# A nanobody against acylphosphatase

The starting design is a nanobody that sits with its CDR2, CDR3 and part of its framework against a helix and neighbouring loops of a gammaproteobacterial acylphosphatase. All structures and binding effects here are model predictions, and experiments might show otherwise.

Target: MKKIQVKVNGKVQGVWFRQSTKQVAQELGIVGYAHNLPDSSVDVVAIGEEESIRQLIHFLEKGPELALVTGITISDYHGAGFTSFTTD

Starting nanobody: QVQLQESGGGLVQAGGSLRLSCTTSGLTSGNIAYSWFRQAPGEEREFVGAIDSSDDDTDYADSVKGRFTISRDNAKNTFYLQMNSLKTEDTAVYYCAAAELSRGLGPYVFEYWGQGTQVTVSS

Predicted starting complex, target first:
Amino acid sequence: MKKIQVKVNGKVQGVWFRQSTKQVAQELGIVGYAHNLPDSSVDVVAIGEEESIRQLIHFLEKGPELALVTGITISDYHGAGFTSFTTD
Amino acid sequence: QVQLQESGGGLVQAGGSLRLSCTTSGLTSGNIAYSWFRQAPGEEREFVGAIDSSDDDTDYADSVKGRFTISRDNAKNTFYLQMNSLKTEDTAVYYCAAAELSRGLGPYVFEYWGQGTQVTVSS
Repeated sequence: MKKIQVKVNGKVQGVWFRQSTKQVAQELGIVGYAHNLPDSSVDVVAIGEEESIRQLIHFLEKGPELALVTGITISDYHGAGFTSFTTD
Repeated sequence: QVQLQESGGGLVQAGGSLRLSCTTSGLTSGNIAYSWFRQAPGEEREFVGAIDSSDDDTDYADSVKGRFTISRDNAKNTFYLQMNSLKTEDTAVYYCAAAELSRGLGPYVFEYWGQGTQVTVSS
């Protein structure tokens, strides 16, 4: 199991980003969350198998059609576990 | 065939409210993102907001957040845009649209569209 936290920068709020991330995560069996941050970025926490996490990262680098992702920052996640993938 | 049809457009004074409806047919199964877009003359089409059919989760463009609300009525195959505190800059043709949320990992695309309904907000 791989545990990551990703900060996604760009035009990523109000463009269906969190919900698209949730759909991809659910299809991959990934648990965690996608939350809007006050600085207009999106905070993604993802726990899952390494291959599934790699595929989620690939999605996050592009985002849905409406989004413009300008960059992502990936770190290890050390917090509590989850039973599902949610949005705020 | 998938069909979407808007109704409820019209003329309204600034500060007023208006409710748009979108009647759907031909969508078979799976998760659908039901959405509203708008386009003012000479401008590009703008995302207004959307609702996820599976859990009613929503997202809205910053320009309308707090003023507009999307809802669904499954029994009538209809979803709505409630527009409150309308401003003259909300004047546009409003389109309903739908995306089938694929099991692939590519970007989601809104592929089904209505023909549009005019909303005019006067001062």

Numbering runs sequentially along each chain, without an antibody scheme. Target Trp16 lies against nanobody Ala33, Ala50, Asp52 and Asp59. In CDR2, Asp55 and Asp57 form salt bridges with target Lys22, and Asp59 with target Arg18. Framework Phe37 and Phe47 meet target Leu66, while CDR3 reaches across the target helix around Ser20 and Gln23.

## CDR3 and CDR2 around target Trp16

The first mutant carries Tyr108Met and Val109Thr in CDR3. Tyr108 rests against target Ser20 and Gln23, and Val109 grazes Glu65. The mutant is predicted to bind more tightly and becomes the working design. Met108 now lies against target Trp16, which loses its contact with nanobody Ala33, while Thr109 remains marginal. A flexible, nonpolar methionine plausibly suits the indole ring, though either change could contribute.

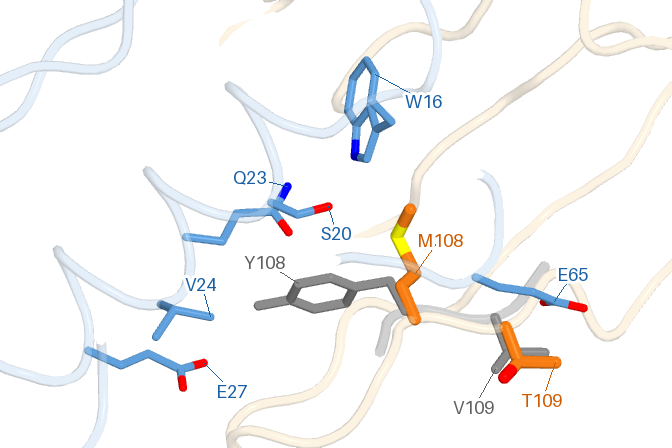
Tyr108Met and Val109Thr near target Trp16, Ser20, Gln23 and Glu65, with old side chains gray, new ones orange and target residues blue. Here and below, any dashes link polar atoms that lie close in one sampled model; the text counts only contacts that most of the models share.

Next come Thr58Val and Ser102Asp. Thr58 hydrogen-bonds through its backbone to target Gln19, and Ser102 brushes Glu27. This pair is predicted to bind much more weakly, with no reliable placement on the target. An aspartate beside target Glu27 may be repelled, and valine may disturb CDR2.

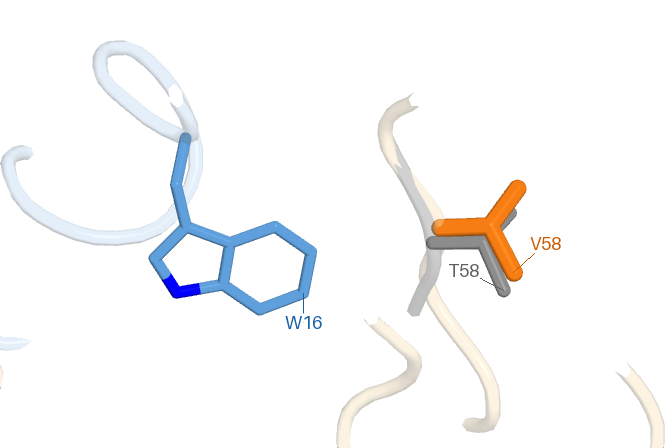
Thr58Val beside target Trp16.

Asp52Lys replaces a residue that touches target Trp16 and now hydrogen-bonds to Gln23, and Arg103Ser replaces one at the edge of Glu27. The mutant is predicted to bind far more weakly, and its orientation is uncertain. Lysine probably fits poorly in an acidic loop that faces target Lys22.

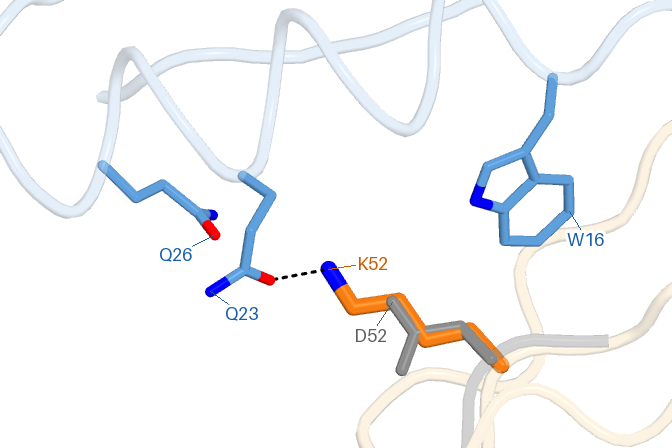
Asp52Lys with target Trp16, Gln23 and Gln26.

Asp59Ser is paired with Arg103Pro. While Arg103 only skims target Glu27, Asp59 touches Gly14, Trp16 and Gln19, hydrogen-bonds to the backbone of Val15 and Trp16, and pairs with Arg18. The result is predicted to bind much more weakly, without a dependable pose. Serine is likely unable to replace a carboxylate that engages both backbone and charge, and proline may also distort CDR3.

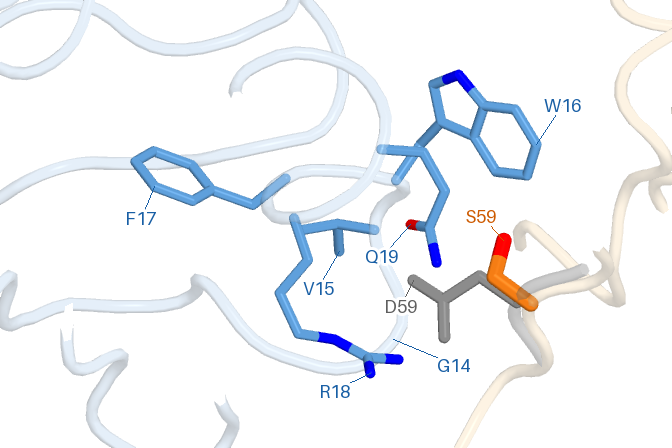
Asp59Ser, laid onto the working design's pose, beside target Gly14 through Gln19.

Thr58Leu and Asp59Gln alter the backbone partner of target Gln19 and that same carboxylate. Again the nanobody is predicted to bind far more weakly, and no clear binding mode emerges. Glutamine can hydrogen-bond, but it is longer and neutral, so it presumably serves target Arg18 poorly.

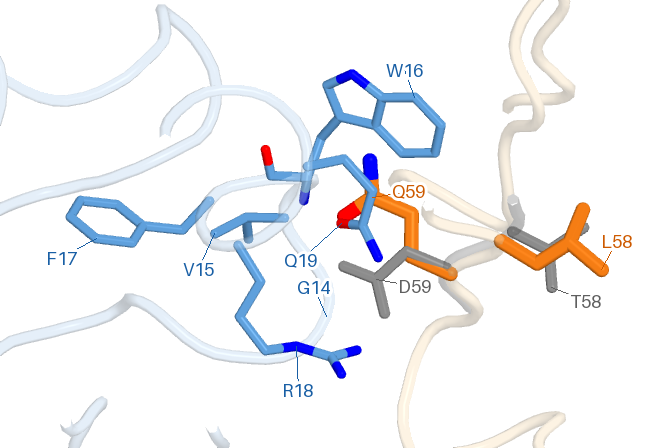
Asp59Gln and Thr58Leu, superposed on the working design's pose, with target Gly14 through Gln19.

## Along the target helix and its preceding loop

In CDR3, Leu101Tyr changes a residue lying against target Gln23, and Leu105Val one that now reaches target Val24, Leu28 and Gln55. This mutant is predicted to bind more weakly. Tyr101 keeps its partner, but Val105 retains only target Gln55. Elsewhere, nanobody Ala33 regains target Trp16, and Asp59 loses its bond to the target Val15 backbone. Reduced hydrophobic contact and that lost bond could both matter.

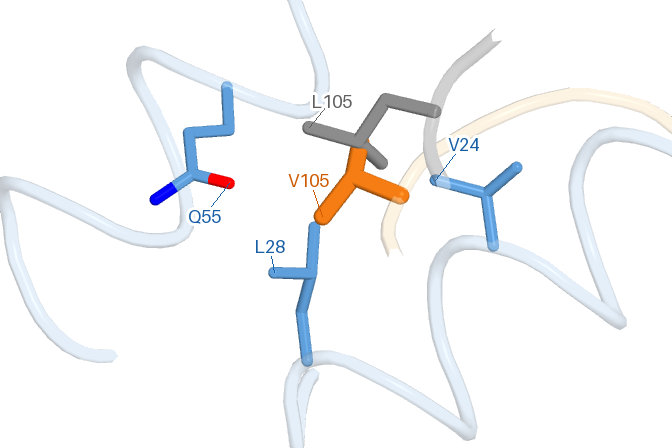
Leu105Val with target Val24, Leu28 and Gln55.

Asp52Glu comes with Asp57Ser. Asp52 meets target Trp16 and Gln23, while Asp57 touches Gln19, pairs with Lys22 and hydrogen-bonds to Thr87. The combination is predicted to bind much more weakly. Glu52 keeps target Trp16 and trades the Gln23 bond for a salt bridge to Lys22, Ser57 makes only glancing contacts, and Asp59 slips off target Gln19. The new salt bridge apparently cannot repay these losses.

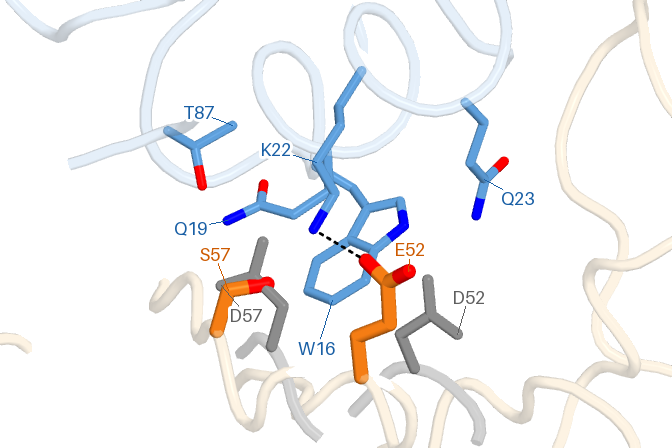
Asp57Ser and Asp52Glu among target Trp16, Gln19, Lys22, Gln23 and Thr87.

Ser53Pro changes a position with no steady target contact, and Asp57Leu changes the partner of target Gln19, Lys22 and Thr87. This mutant is predicted to bind far more weakly and cannot be placed with confidence. Leucine cannot make the aspartate's polar bonds, and proline may reshape CDR2.

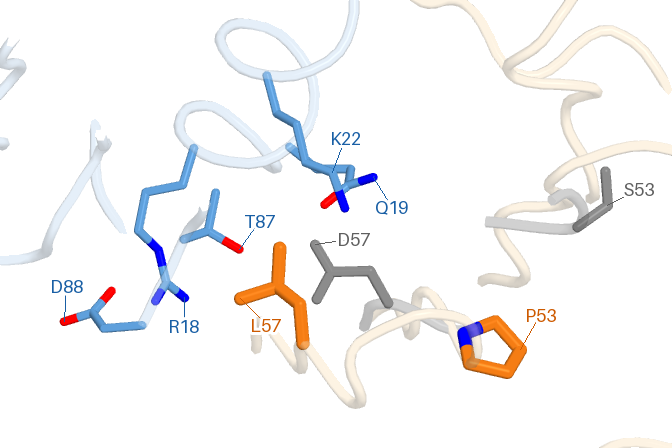
Asp57Leu and Ser53Pro near target Gln19, Lys22 and Thr87.

Ala50Ile and Leu101Arg replace residues resting on target Trp16 and Gln23, respectively. With both, the nanobody is predicted to bind much more weakly, and its position is unresolved. Isoleucine may crowd the tryptophan, although the arginine could also be responsible.

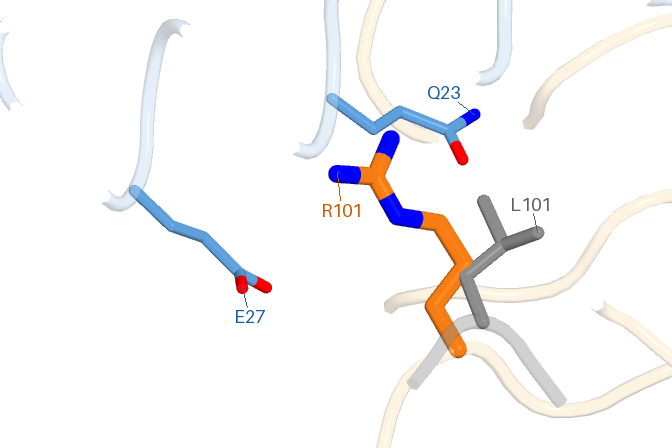
Leu101Arg, laid onto the working design's pose, near target Gln23 and Glu27.

Asp52Met and Asp59Leu put nonpolar side chains in place of aspartates that flank target Trp16 and bond to its surroundings. The mutant is predicted to bind far more weakly, with no convincing complex. The rim of this tryptophan seems to need polar partners, whatever the appeal of covering its ring.

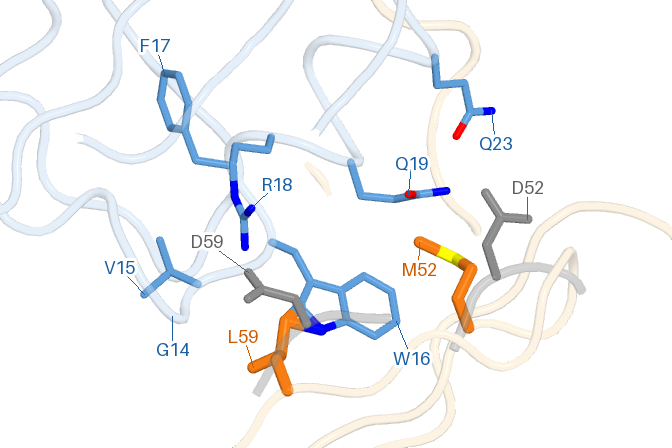
Asp59Leu and Asp52Met with target Gly14 through Gln19 and Gln23.

Thr58Val returns, now with Gly104Thr. Thr58 makes the backbone bond to target Gln19, and Gly104 just reaches Glu27. This version is predicted to bind more weakly. Val58 loses the bond and only brushes target Trp16 and Gln19, while Thr104 stays peripheral. Since valine has the same backbone groups, threonine's side chain may help position the loop. The steeper loss in the earlier Thr58Val mutant suggests that Ser102Asp carries its own cost.

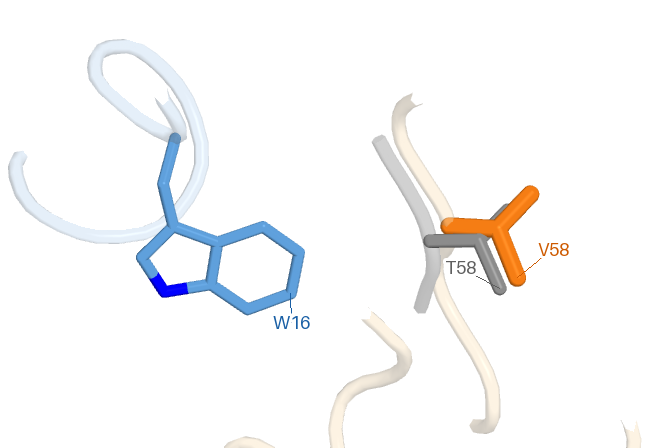
Thr58Val next to target Trp16.

Asp59Phe and Leu101Phe place aromatic rings at the contacts with the target's Gly14 to Gln19 segment and with Gln23. The pair is predicted to bind much more weakly and yields no trustworthy pose. A likely cause is that Phe59 adds bulk while offering neither hydrogen-bond acceptors nor charge on its side chain.

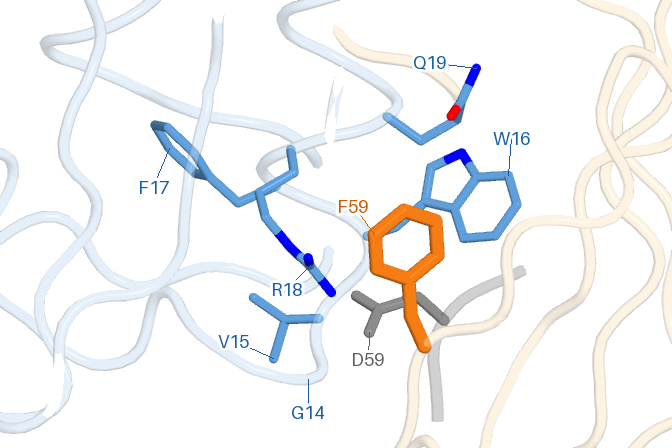
Asp59Phe beside target Gly14 through Gln19.

## CDR3 near the target's Glu65 loop

Glu100Asn and Pro107Gly alter residues with little direct role: Glu100 has no steady target contact, and Pro107 now only grazes target Gly63 and Glu65. The mutant is predicted to bind much more tightly and becomes the working design, retaining Met108 and Thr109. Neither new residue touches the target consistently, so their contacts do not explain the gain. Glycine may let CDR3 settle differently, or losing a negative charge may help near the target's glutamates.

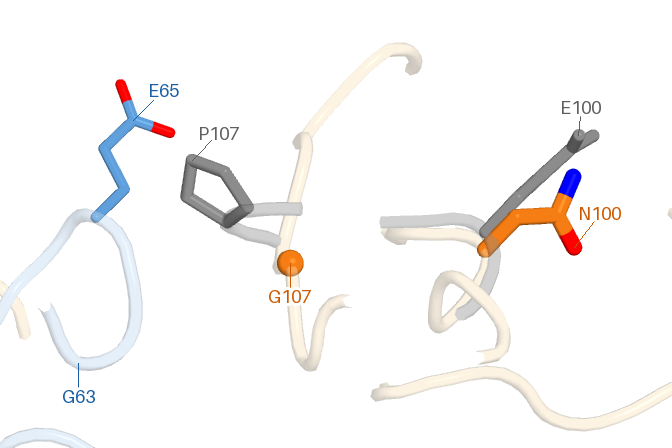
Pro107Gly and Glu100Asn with target Gly63 and Glu65.

On this background come Asp57Ser and Met108Leu. Asp57 hydrogen-bonds to target Gln19 and Thr87 and pairs with Lys22, while Met108 lies on Trp16. The mutant is predicted to bind more weakly. Ser57 makes just a hydrogen bond to target Lys22. Leu108 keeps target Trp16, adds Pro64 and Leu66, and bonds through its backbone to Glu65. The loss in CDR2 probably outweighs these added contacts.

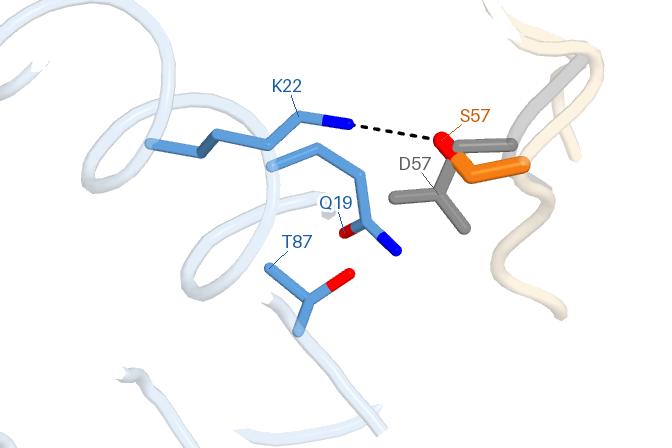
Asp57Ser with target Gln19, Lys22 and Thr87.

## CDR2 opposite target Arg18 and Lys22

Thr58Asn and Asp59Gln revisit the backbone bond to target Gln19 and the network around Val15, Trp16 and Arg18. This nanobody is predicted to bind far more weakly, with no settled orientation. Both Gln59 mutants fare alike despite different neighbours, which points toward the missing aspartate without isolating it.

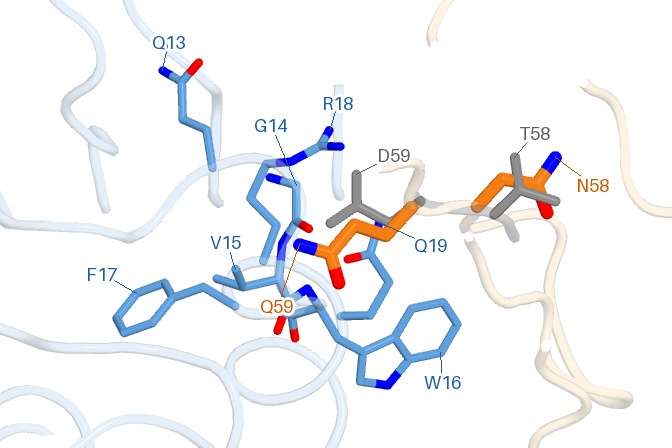
Asp59Gln and Thr58Asn, superposed on the working design's pose, with target Gln13 through Gln19.

Asp52Ile replaces a contact with target Trp16, and Asp55Ser a salt bridge to Lys22. The mutant is predicted to bind much more weakly, and the complex is poorly defined. Removing both charges probably erodes CDR2's attraction to this basic patch.

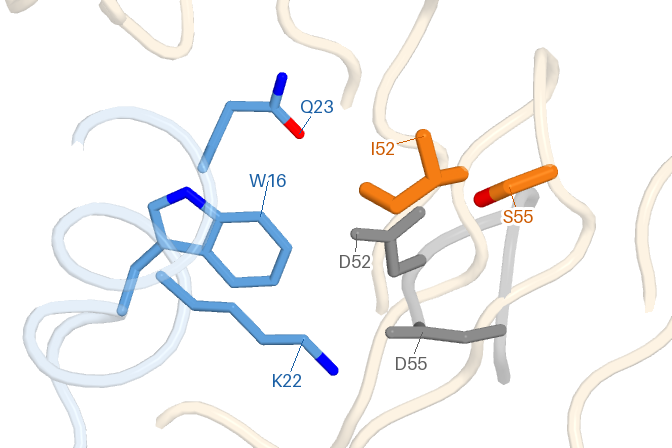
Asp52Ile and Asp55Ser near target Trp16, Lys22 and Gln23.

Asp55Tyr and Asp59Glu change the salt-bridge partners of target Lys22 and Arg18, keeping the charge at position 59. The result is predicted to bind far more weakly. Tyr55 leans on target Lys22 and hydrogen-bonds to Gln26. Glu59 still pairs with target Arg18, but bonds to the backbone of Gly14 instead of Val15 and Trp16. Nanobody Leu101 gains target Trp16, while Asp57 loses its packing against Gln19 and its bond to Thr87. Glutamate's extra length may push CDR2 out of register, alongside the loss of charge at position 55.

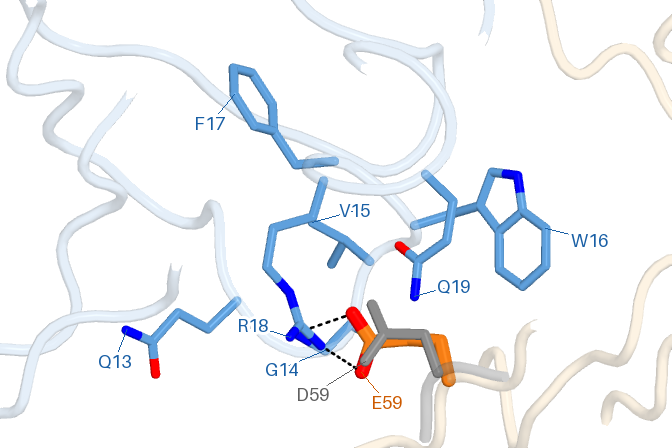
Asp59Glu beside target Gln13 through Gln19.

Asp59Ser is now combined with Leu105Pro. Asp59 holds the target's backbone and Arg18, whereas Leu105 by this point only skims target Val24 and Phe59. The mutant is predicted to bind much more weakly and finds no reliable seat. Loss of the carboxylate is again the simplest reading, although proline may add strain.

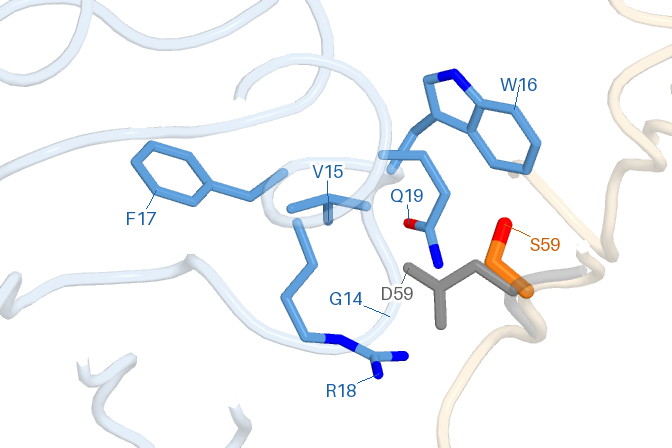
Asp59Ser, laid onto the working design's pose, with target Gly14 through Gln19.

## CDR1 and the edge near target Glu27

Ile32Tyr changes a CDR1 residue with no steady target contact, and Leu105Arg changes the leucine loosely touching target Val24 and Phe59. This mutant is predicted to bind more tightly, and both changes are kept. Tyr32 still has no consistent partner, while Arg105 hydrogen-bonds through its backbone to target Glu27. Its positive charge may also suit that acidic edge, though no salt bridge appears and an indirect effect of Tyr32 remains possible.

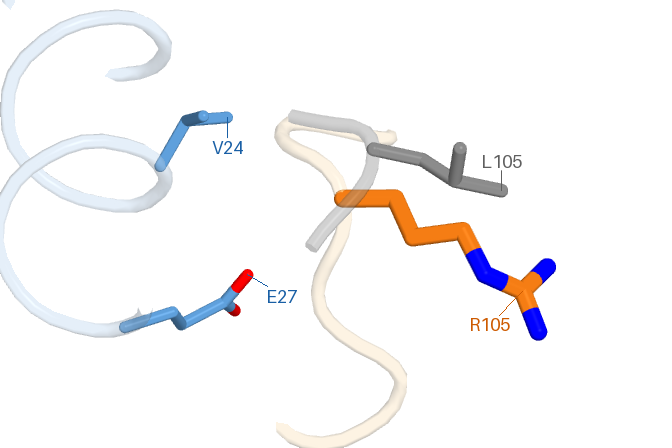
Leu105Arg with target Val24 and Glu27.

## The whole interface

The best design overall carries Ile32Tyr, Glu100Asn, Leu105Arg, Pro107Gly, Tyr108Met and Val109Thr. It is predicted to bind much more tightly than the starting nanobody, with a confidently modelled interface.

Final nanobody: QVQLQESGGGLVQAGGSLRLSCTTSGLTSGNYAYSWFRQAPGEEREFVGAIDSSDDDTDYADSVKGRFTISRDNAKNTFYLQMNSLKTEDTAVYYCAAANLSRGRGGMTFEYWGQGTQVTVSS

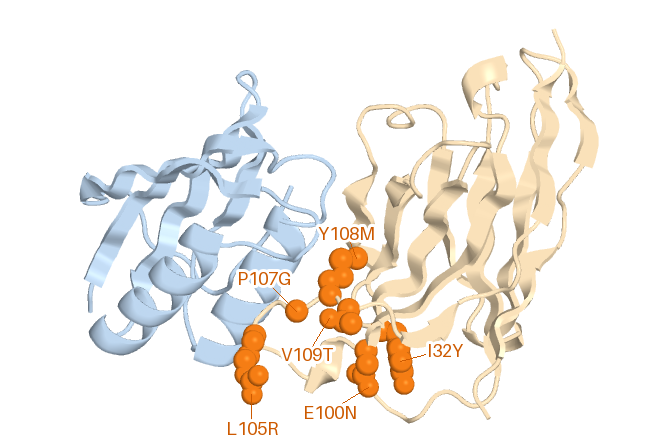
The final complex, with the target pale blue, the nanobody pale orange and side chains that differ from the start as orange spheres.

The predictions favor an intact, acidic CDR2. The strongest case is for aspartate at position 59, where a short carboxylate engages target Arg18 and the backbone of Val15 and Trp16. Every mutant replacing it is predicted to bind far more weakly, although each carries a second change. Nanobody Asp55 and Asp57 pair with target Lys22, Asp57 also reaches Thr87, and Thr58 presents its backbone to Gln19. Around target Trp16, the favored arrangement is a small Ala50, an acidic Asp52 and a flexible, nonpolar Met108, with framework Phe47 covering target Gly14, Val15 and Leu66.

CDR3 offers more room for change. Its favored form has a neutral Asn100, a basic Arg105 and a glycine at 107, each introduced as half of a pair. Much of its modelled grip comes from the backbone, with Leu101, Arg105 and Gly106 bonding to target Gln23, Glu27 and Ser20, respectively, while Thr109 hydrogen-bonds to target Glu65. The predictions argue against neutralizing, reversing or lengthening the contacting CDR2 aspartates and against replacing Thr58. More tentatively, they disfavor bulk at nanobody position 50 and added negative charge beside target Glu27.